Mutating a minibinder against a helix-turn-helix transcriptional regulator

The target is a helix-turn-helix transcriptional regulator from Bacillota.

Target sequence: MSNLVRETRISKGITQTKLAEMANISRPYLSDIEKGDSNPSAQIAISIARSLDTTVENIFLSDLSYMNNKKKEASK

Starting binder sequence: MSEEEKRKALKILYEEMKKVLEKLAEKGGEEAKEAYEIRKEVMKELFVENPEEATVRDVKVFREALREKFKGIDPELDEQMDKILEKFKEVLQ

Structure prediction before any mutation:
Amino acid sequence: MSNLVRETRISKGITQTKLAEMANISRPYLSDIEKGDSNPSAQIAISIARSLDTTVENIFLSDLSYMNNKKKEASK
Amino acid sequence: MSEEEKRKALKILYEEMKKVLEKLAEKGGEEAKEAYEIRKEVMKELFVENPEEATVRDVKVFREALREKFKGIDPELDEQMDKILEKFKEVLQ
């Protein structure tokens, strides 16, 4: 499953090692998540998003169709 | 290019980029210094400590993150930075 964890982390100036520490997971596991090779549990996904000062939706659920539907509903 | 040659090339480019960024940070004042200080460990991790995991996309993301912080400080240093980052992309391909 693709995600924006690596891109967001680099953009915010956070090392892979530091993010792994903040989210209380191993660096190799974080590397697998960044590549899309592992899907984190809800609790780990939330921890990663909080560590990056963003939302699970922003970094794990970046479906443009989903985002567009939310926009339509809000503009009602 | 061998993995050993790639590592050496990336380290040389890292040292060149570090010098350019230090000059930009010095000229740009406190905000630019902070932007550099936050990101220097990411730069070292990407290009020196774990170069086997670095990608062309990583270089693009890193450059865009710095663009607004260093905009307009020194166009010649900006051009040097862009040239160094193009060399990074060539090595990583």

Every structure and binding verdict here comes from computation, not from experiment.

Q: If we introduce Arg39→Gln and Asp58→Arg into the starting binder, should we expect it to improve?

A: No, expect a steep decline. In the starting design, Arg39 on helix 2 hydrogen-bonds to the backbone of target Ser11, while Asp58 on helix 3 packs against target Arg6 and Ile10 and salt-bridges to Arg6. The variant has no reliable binding pose. Placing arginine opposite arginine plausibly causes repulsion, though either mutation could be responsible. The starting design remains the current lead.

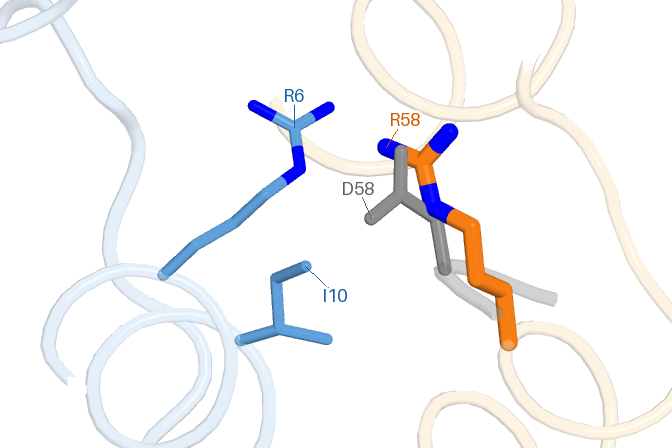
Asp58→Arg beside target Arg6 and Ile10, with the old side chain gray, the new one orange and target residues blue. Here and below, any dashes link polar atoms that lie close in one sampled model; the text counts only contacts that most of the models share.

Q: Is Val61→Ala likely to make the binder stickier?

A: No, likely less sticky. Val61, on helix 3, rests against target Glu7, Ile10 and Ser11, and the shorter alanine no longer reaches Ser11. Binder Val42 also leaves target Thr15, and binder Glu45 loses its hydrogen bond to the target's Thr17 backbone. Valine's bulk may help seat both helices, and it stays.

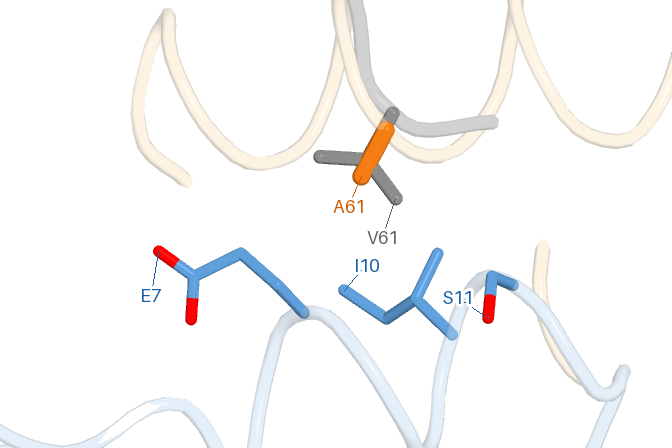
Val61→Ala with target Glu7, Ile10 and Ser11.

Q: Is the Glu45→Tyr design predicted to bind better or worse than the current lead?

A: Much worse, and it is dropped. From helix 2, Glu45 salt-bridges to target Arg9, packs against Thr15 and Gln16, and hydrogen-bonds to the backbone of Gln16 and Thr17 and to the Thr17 side chain. With tyrosine, no convincing complex emerges. This cluster of hydrogen-bond donors appears to suit a carboxylate far better than a bulky, neutral ring.

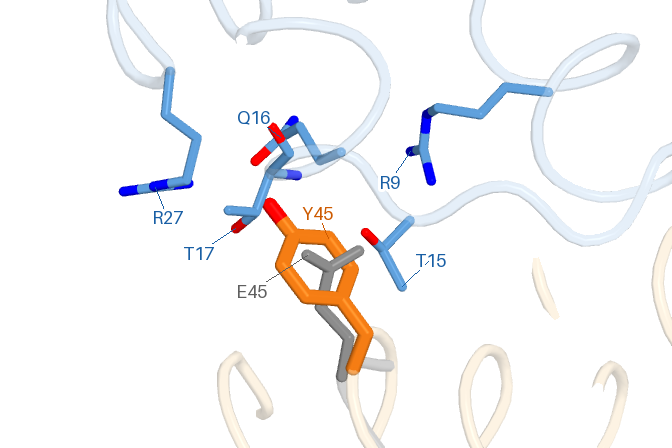
Glu45→Tyr laid onto the earlier design's pose, with target Arg9, Thr15, Gln16, Thr17 and Arg27.

Q: Is the design with Glu53→Lys and Arg57→Asn predicted to bind more strongly?

A: No, it appears comparable. Glu53, in a binder loop, makes a backbone hydrogen bond to target Arg6, whereas lysine sits near the like-charged target Arg27. On helix 3, asparagine reduces Arg57's salt bridge with target Glu7 to a graze. Binder Arg39 gains a hydrogen bond to the target's Ile10 backbone, but binder Val42 and Ala65 lose packing on target Thr15 and Ser11. The contacts do not explain why this costs so little. Neither mutation is kept.

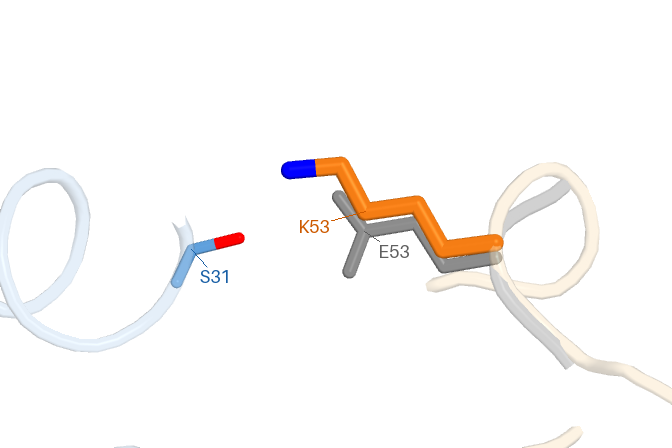
Glu53→Lys near target Ser31, with the old binder laid onto the new pose.

Q: With Ile38→Lys and Asn50→Tyr, should we expect an improvement?

A: Yes, an improvement is expected. On helix 2, Ile38 packs against target Gly13, while lysine only brushes Lys12 and Gly13. In the loop, Asn50 hardly reaches target Arg27, but tyrosine both packs against it and hydrogen-bonds to it, as suits an aromatic ring bearing a hydroxyl. Binder Glu53 also gains a hydrogen bond to target Ser31. The mutations' shares cannot be separated, and both enter the current lead.

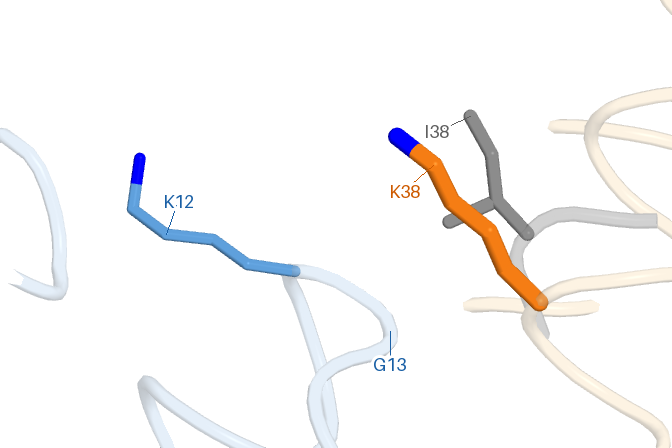
Ile38→Lys with target Lys12 and Gly13.

Q: Are Leu46→Lys and Asp58→Gln likely to make the binder stickier?

A: No, likely far less sticky, so both are discarded. Leu46, on helix 2, lies against target Ile10, and Asp58 pairs with target Arg6. The variant cannot be placed with confidence. Lysine brings charge to a hydrophobic contact and glutamine cannot form the salt bridge, so either might do the damage.

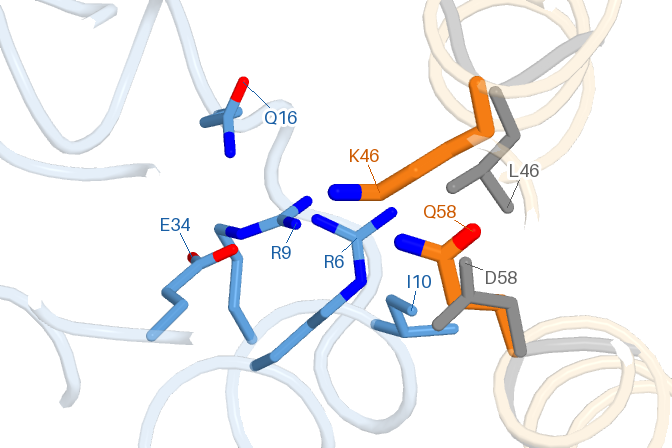
Asp58→Gln and Leu46→Lys laid onto the earlier design's pose, with target Arg6, Arg9, Ile10, Gln16 and Glu34.

Q: Would a design with Tyr50→Asn and Glu53→Asp be expected to bind better or worse?

A: Neither; the prediction is about the same. Asparagine gives up tyrosine's hold on target Arg27. Glu53, which in the current lead salt-bridges to Arg27 and hydrogen-bonds to target Ser31, becomes an aspartate paired with target Lys35. The loop seems able to trade one basic partner for another. Tyr50 and Glu53 stay.

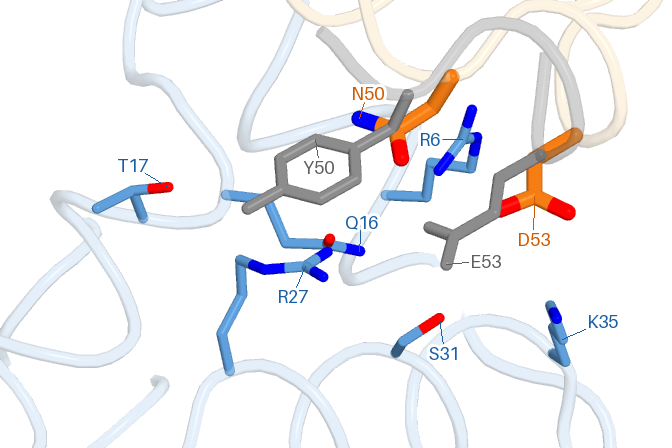
Glu53→Asp and Tyr50→Asn with target Arg6, Gln16, Thr17, Arg27, Ser31 and Lys35.

Q: Is the design with Tyr50→Trp and Asp58→Tyr predicted to bind more strongly?

A: No, it appears to bind far more weakly and is set aside. Tyr50's contacts with target Arg27 and Asp58's with target Arg6 and Ile10 give way to an uncertain pose. Arginine, glutamine and tyrosine at position 58 all accompany such a collapse, which suggests the acid matters, although each comes with another mutation.

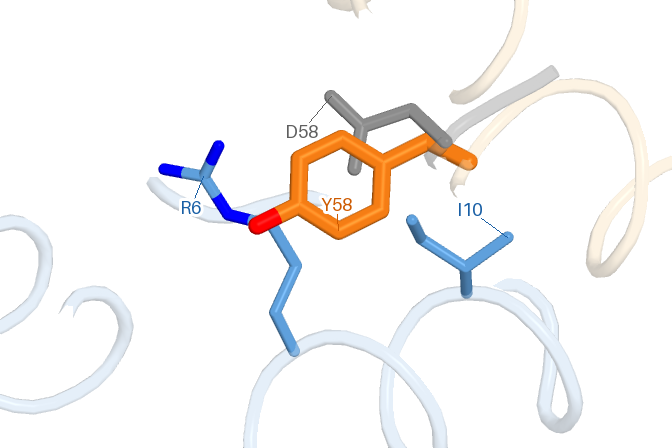
Asp58→Tyr with target Arg6 and Ile10.

Q: If we introduce Arg39→Lys and Glu53→Ile, should we expect the binder to improve?

A: No, expect a large decline. Lys39 keeps the hydrogen bond to the target's Ser11 backbone but lacks the packing on Gly13 that Arg39 has in the current lead. Isoleucine cannot reproduce Glu53's polar bonds to target Arg27 and Ser31, and only skims Arg6, Gln16 and Ser31. Either loss may contribute, and neither mutation is kept.

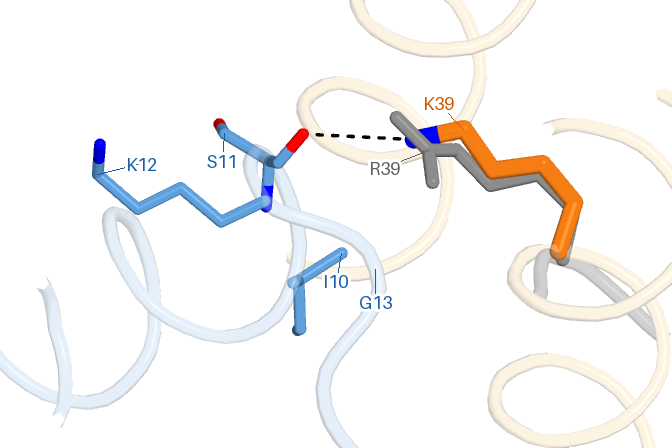
Arg39→Lys with target Ile10, Ser11, Lys12 and Gly13.

Q: Are Glu45→Phe and Glu53→Asp likely to make the binder stickier?

A: No, likely much less sticky, and the current lead stands. Glu45's network around target Arg9 and Thr17 and Glu53's bonds to target Arg27 and Ser31 are replaced by no dependable pose. Since Asp53 is tolerated alongside Asn50, suspicion falls on phenylalanine, whose ring offers no charge or hydrogen-bonding group.

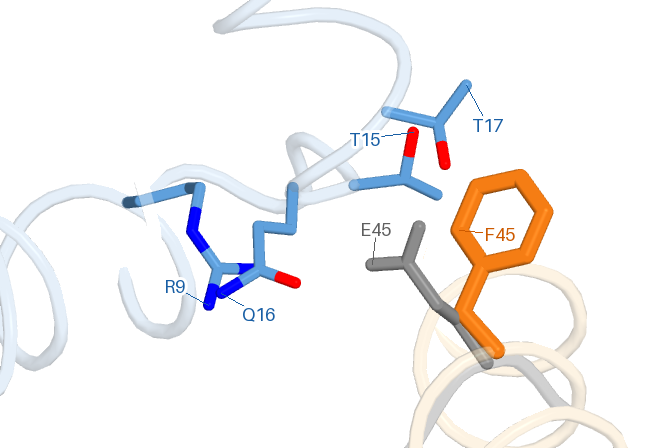
Glu45→Phe laid onto the earlier design's pose, with target Arg9, Thr15, Gln16 and Thr17.

Q: Does a design with Glu53→Tyr and Ala54→Gln bind better or worse in the prediction?

A: Far worse, so it goes no further. Tyr53 abandons target Arg27 and Ser31 and merely grazes Arg6, as loop position 54 does before and after. Binder Glu45 also loses its packing on target Gln16 and its hydrogen bonds to Thr17. The altered loop may be unsettling that neighboring anchor.

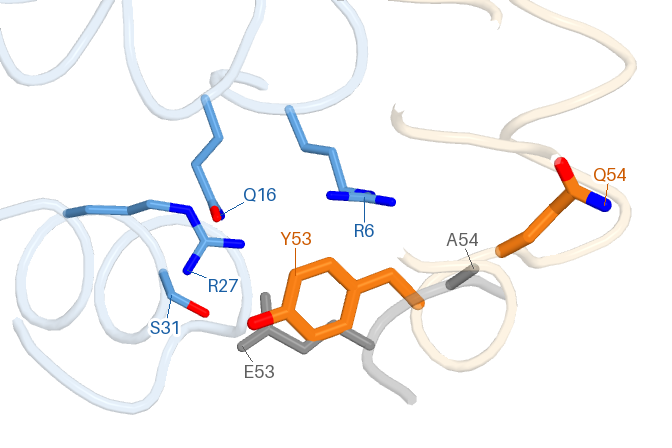
Glu53→Tyr and Ala54→Gln with target Arg6, Gln16, Arg27 and Ser31.

Q: Is the Glu53→Arg design predicted to bind more strongly?

A: No, it appears much weaker and is not kept. The bonds to target Arg27 and Ser31 vanish, a positive charge now sits near Arg27, and binder Glu45 again loses its Gln16 packing and Thr17 hydrogen bonds on the target. Lys53 causes no net decline in its earlier setting, so repulsion alone is an incomplete explanation; the disturbance to Glu45 may matter more.

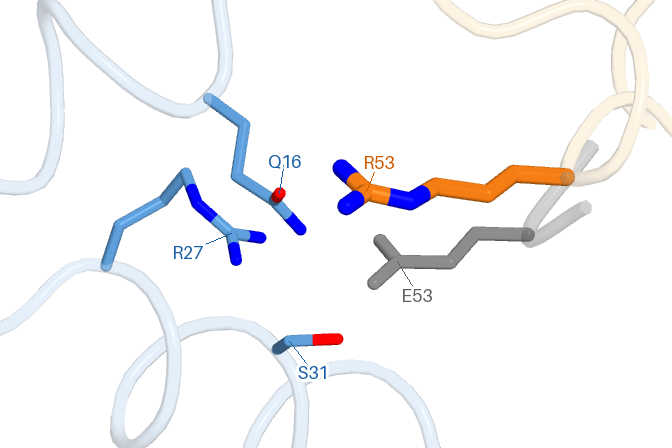
Glu53→Arg with target Gln16, Arg27 and Ser31.

Q: With Glu53→Pro and Phe62→Tyr, should we expect an improvement?

A: No, expect a sharp decline. Proline trades the bonds to target Arg27 and Ser31 for a faint contact with Arg6. Binder Glu52 picks up target Ser31 and Lys35, but binder Tyr50 lets go of Arg27. On helix 3, Tyr62 packs against target Ile10 as phenylalanine does, though its hydroxyl may suit that nonpolar spot poorly. Either mutation could be at fault, and both are dropped.

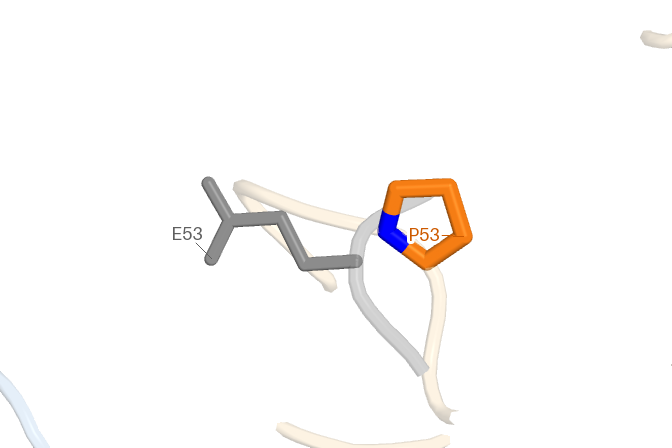
Glu53→Pro with the old binder laid onto the new pose and no target residue close enough to be drawn.

Q: Is Leu46→Thr likely to make the binder stickier?

A: Yes, likely stickier, and Thr46 joins the current lead. Leucine packs against target Ile10, whereas the smaller, more polar threonine only brushes target Arg6. The contacts do not account for the gain, but they do suggest that leucine's packing is dispensable.

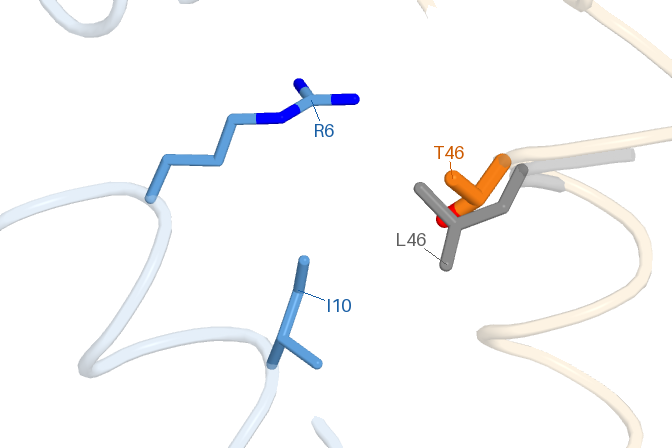
Leu46→Thr with target Arg6 and Ile10.

Q: Is a design with Glu41→Ala and Glu45→Arg expected to bind better or worse?

A: Far worse, and no credible pose remains. Glu41, on helix 2, has only a marginal contact with target Thr15, while Glu45 holds target Arg9 and the stretch from Thr15 to Thr17. Reversing the charge opposite Arg9 is the likelier cause. Both glutamates stay.

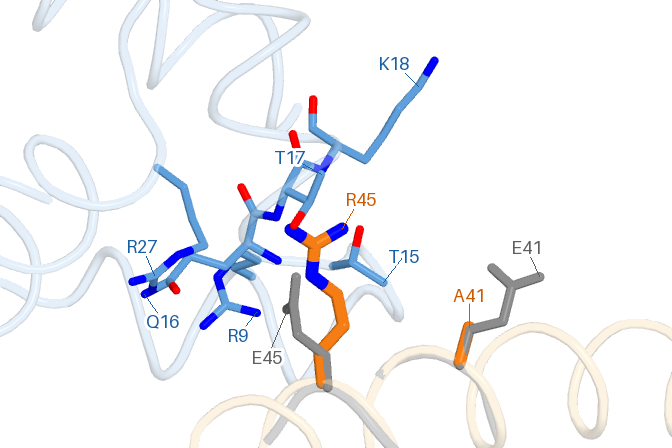
Glu45→Arg and Glu41→Ala laid onto the earlier design's pose, with target Arg9, Thr15, Gln16, Thr17, Lys18 and Arg27.

Q: Is the design with Arg39→Tyr and Glu53→Pro predicted to bind more strongly?

A: Yes, it appears stronger and becomes the current lead. Where Arg39 hydrogen-bonds to the backbone of target Ser11, tyrosine bonds to the backbone of Ile10, Ser11 and Gly13 and packs on Gly13. Glycine has no side chain, which lets a ring come close. Pro53 leaves target Arg27 and Ser31 and just brushes Arg6 and Lys35. Binder Tyr50 loses its hydrogen bond to Arg27, and binder Val42 and Asp58 come off target Ile10. Tyr39 plausibly outweighs these losses, but it is not tested alone.

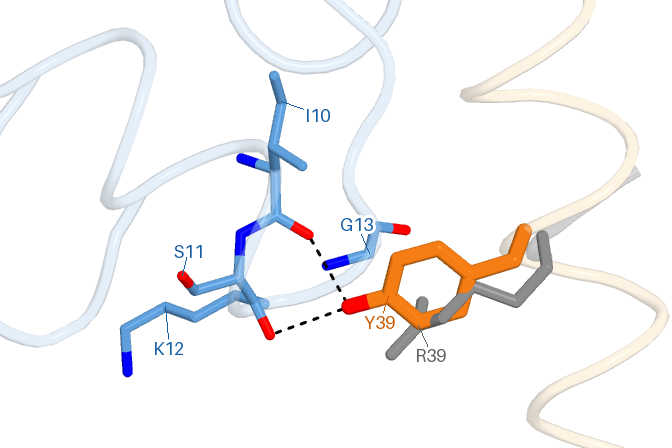
Arg39→Tyr with target Ile10, Ser11, Lys12 and Gly13.

Q: If we introduce Arg57→Glu, should we expect the binder to improve?

A: No, expect a decline. Arg57 salt-bridges to target Glu7, but glutamate shares that residue's charge and makes no lasting contact. Binder Pro51 gains packing on target Arg27 and binder Glu52 gains bonds to target Arg6 and Ser31, while binder Tyr50 and Asp58 stop packing on Arg27 and Arg6. Given the milder result with Asn57, repulsion may hurt more than the missing bridge. Arg57 stays.

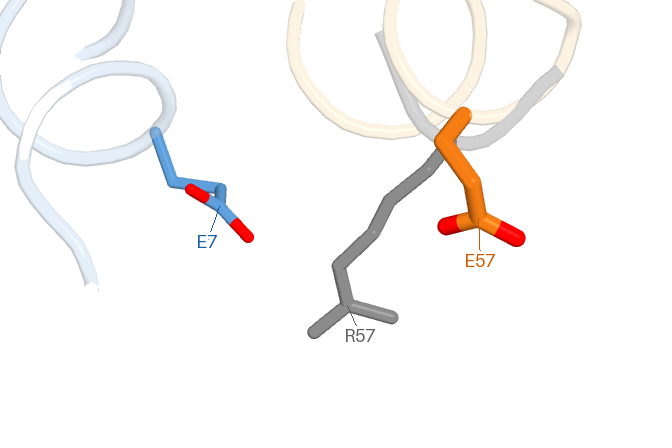
Arg57→Glu with target Glu7.

Q: Are Glu45→Ala and Arg57→Trp likely to make the binder stickier?

A: No, likely less sticky, so neither is kept. Alanine reduces Glu45's whole network to a light touch on target Thr15. Tryptophan replaces the salt bridge to target Glu7 with a hydrogen bond and packing. A pose survives, unlike with larger replacements at position 45, perhaps because alanine crowds nothing, though the rest of the binder also differs.

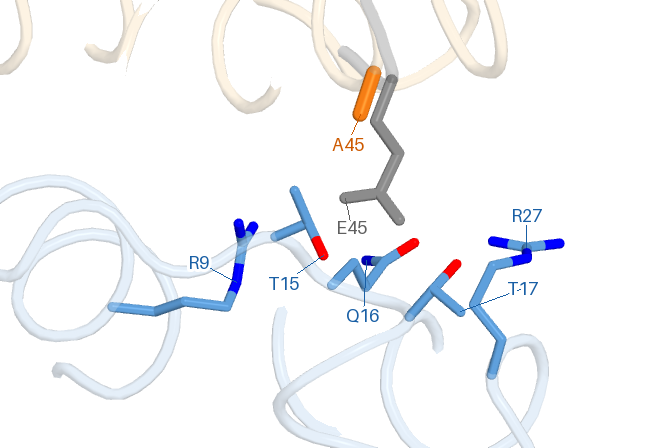
Glu45→Ala with target Arg9, Thr15, Gln16, Thr17 and Arg27.

Q: Is the Phe62→Leu design predicted to bind better or worse than the current lead?

A: Neither, it comes out about the same. Leucine packs on target Ile10 as phenylalanine does, so a nonpolar side chain seems sufficient. Binder Val42 and Asp58 regain Ile10 and binder Arg57 packs on target Glu7, while binder Tyr39 loses its hydrogen bond to the Ile10 backbone. Phe62 is retained.

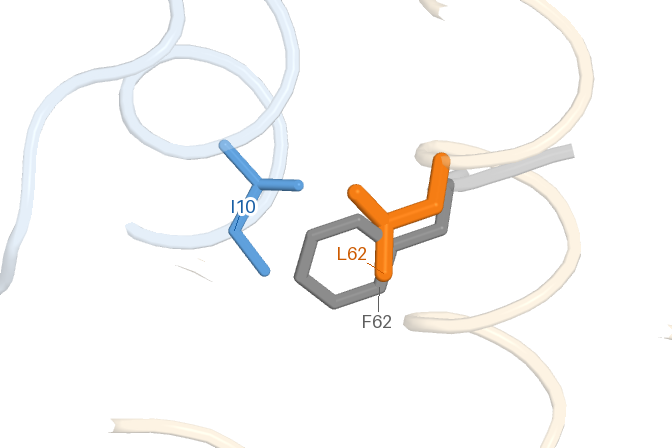
Phe62→Leu with target Ile10.

The best design overall carries Ile38→Lys, Arg39→Tyr, Leu46→Thr, Asn50→Tyr and Glu53→Pro. It has a confidently modelled interface and is predicted to bind far better than the starting design.

Final binder sequence: MSEEEKRKALKILYEEMKKVLEKLAEKGGEEAKEAYEKYKEVMKETFVEYPEPATVRDVKVFREALREKFKGIDPELDEQMDKILEKFKEVLQ

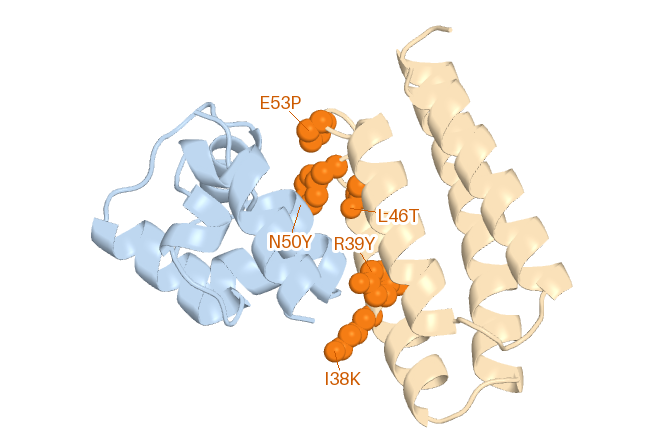
The whole final complex, with the target pale blue, the binder pale orange and side chains that differ from the start as orange spheres.

The predictions favor a binder anchored by acids: Glu45 against target Arg9 and Thr15 to Thr17, and, on less direct evidence, Asp58 against target Arg6. They also favor nonpolar packing, with Val61 and either phenylalanine or leucine at position 62 covering target Ile10, and Val42 lying along target Gly13 to Thr15. Tyr39 suits the exposed target backbone around Ser11 and Gly13, with Lys38 packing on Gly13 beside it. Arg57 complements target Glu7, and threonine is preferred to leucine at position 46. The binder's loop is more dependent on context: Tyr50 rests on target Arg27 but appears replaceable, and Pro53 features in both a gain and a loss.

The predictions argue against replacing either anchoring acid, especially with an aromatic or basic residue, against shrinking Val61 to alanine, and against putting glutamate at position 57. They also disfavor loop mutations, such as Glu53→Arg, that loosen Glu45's grip on the target.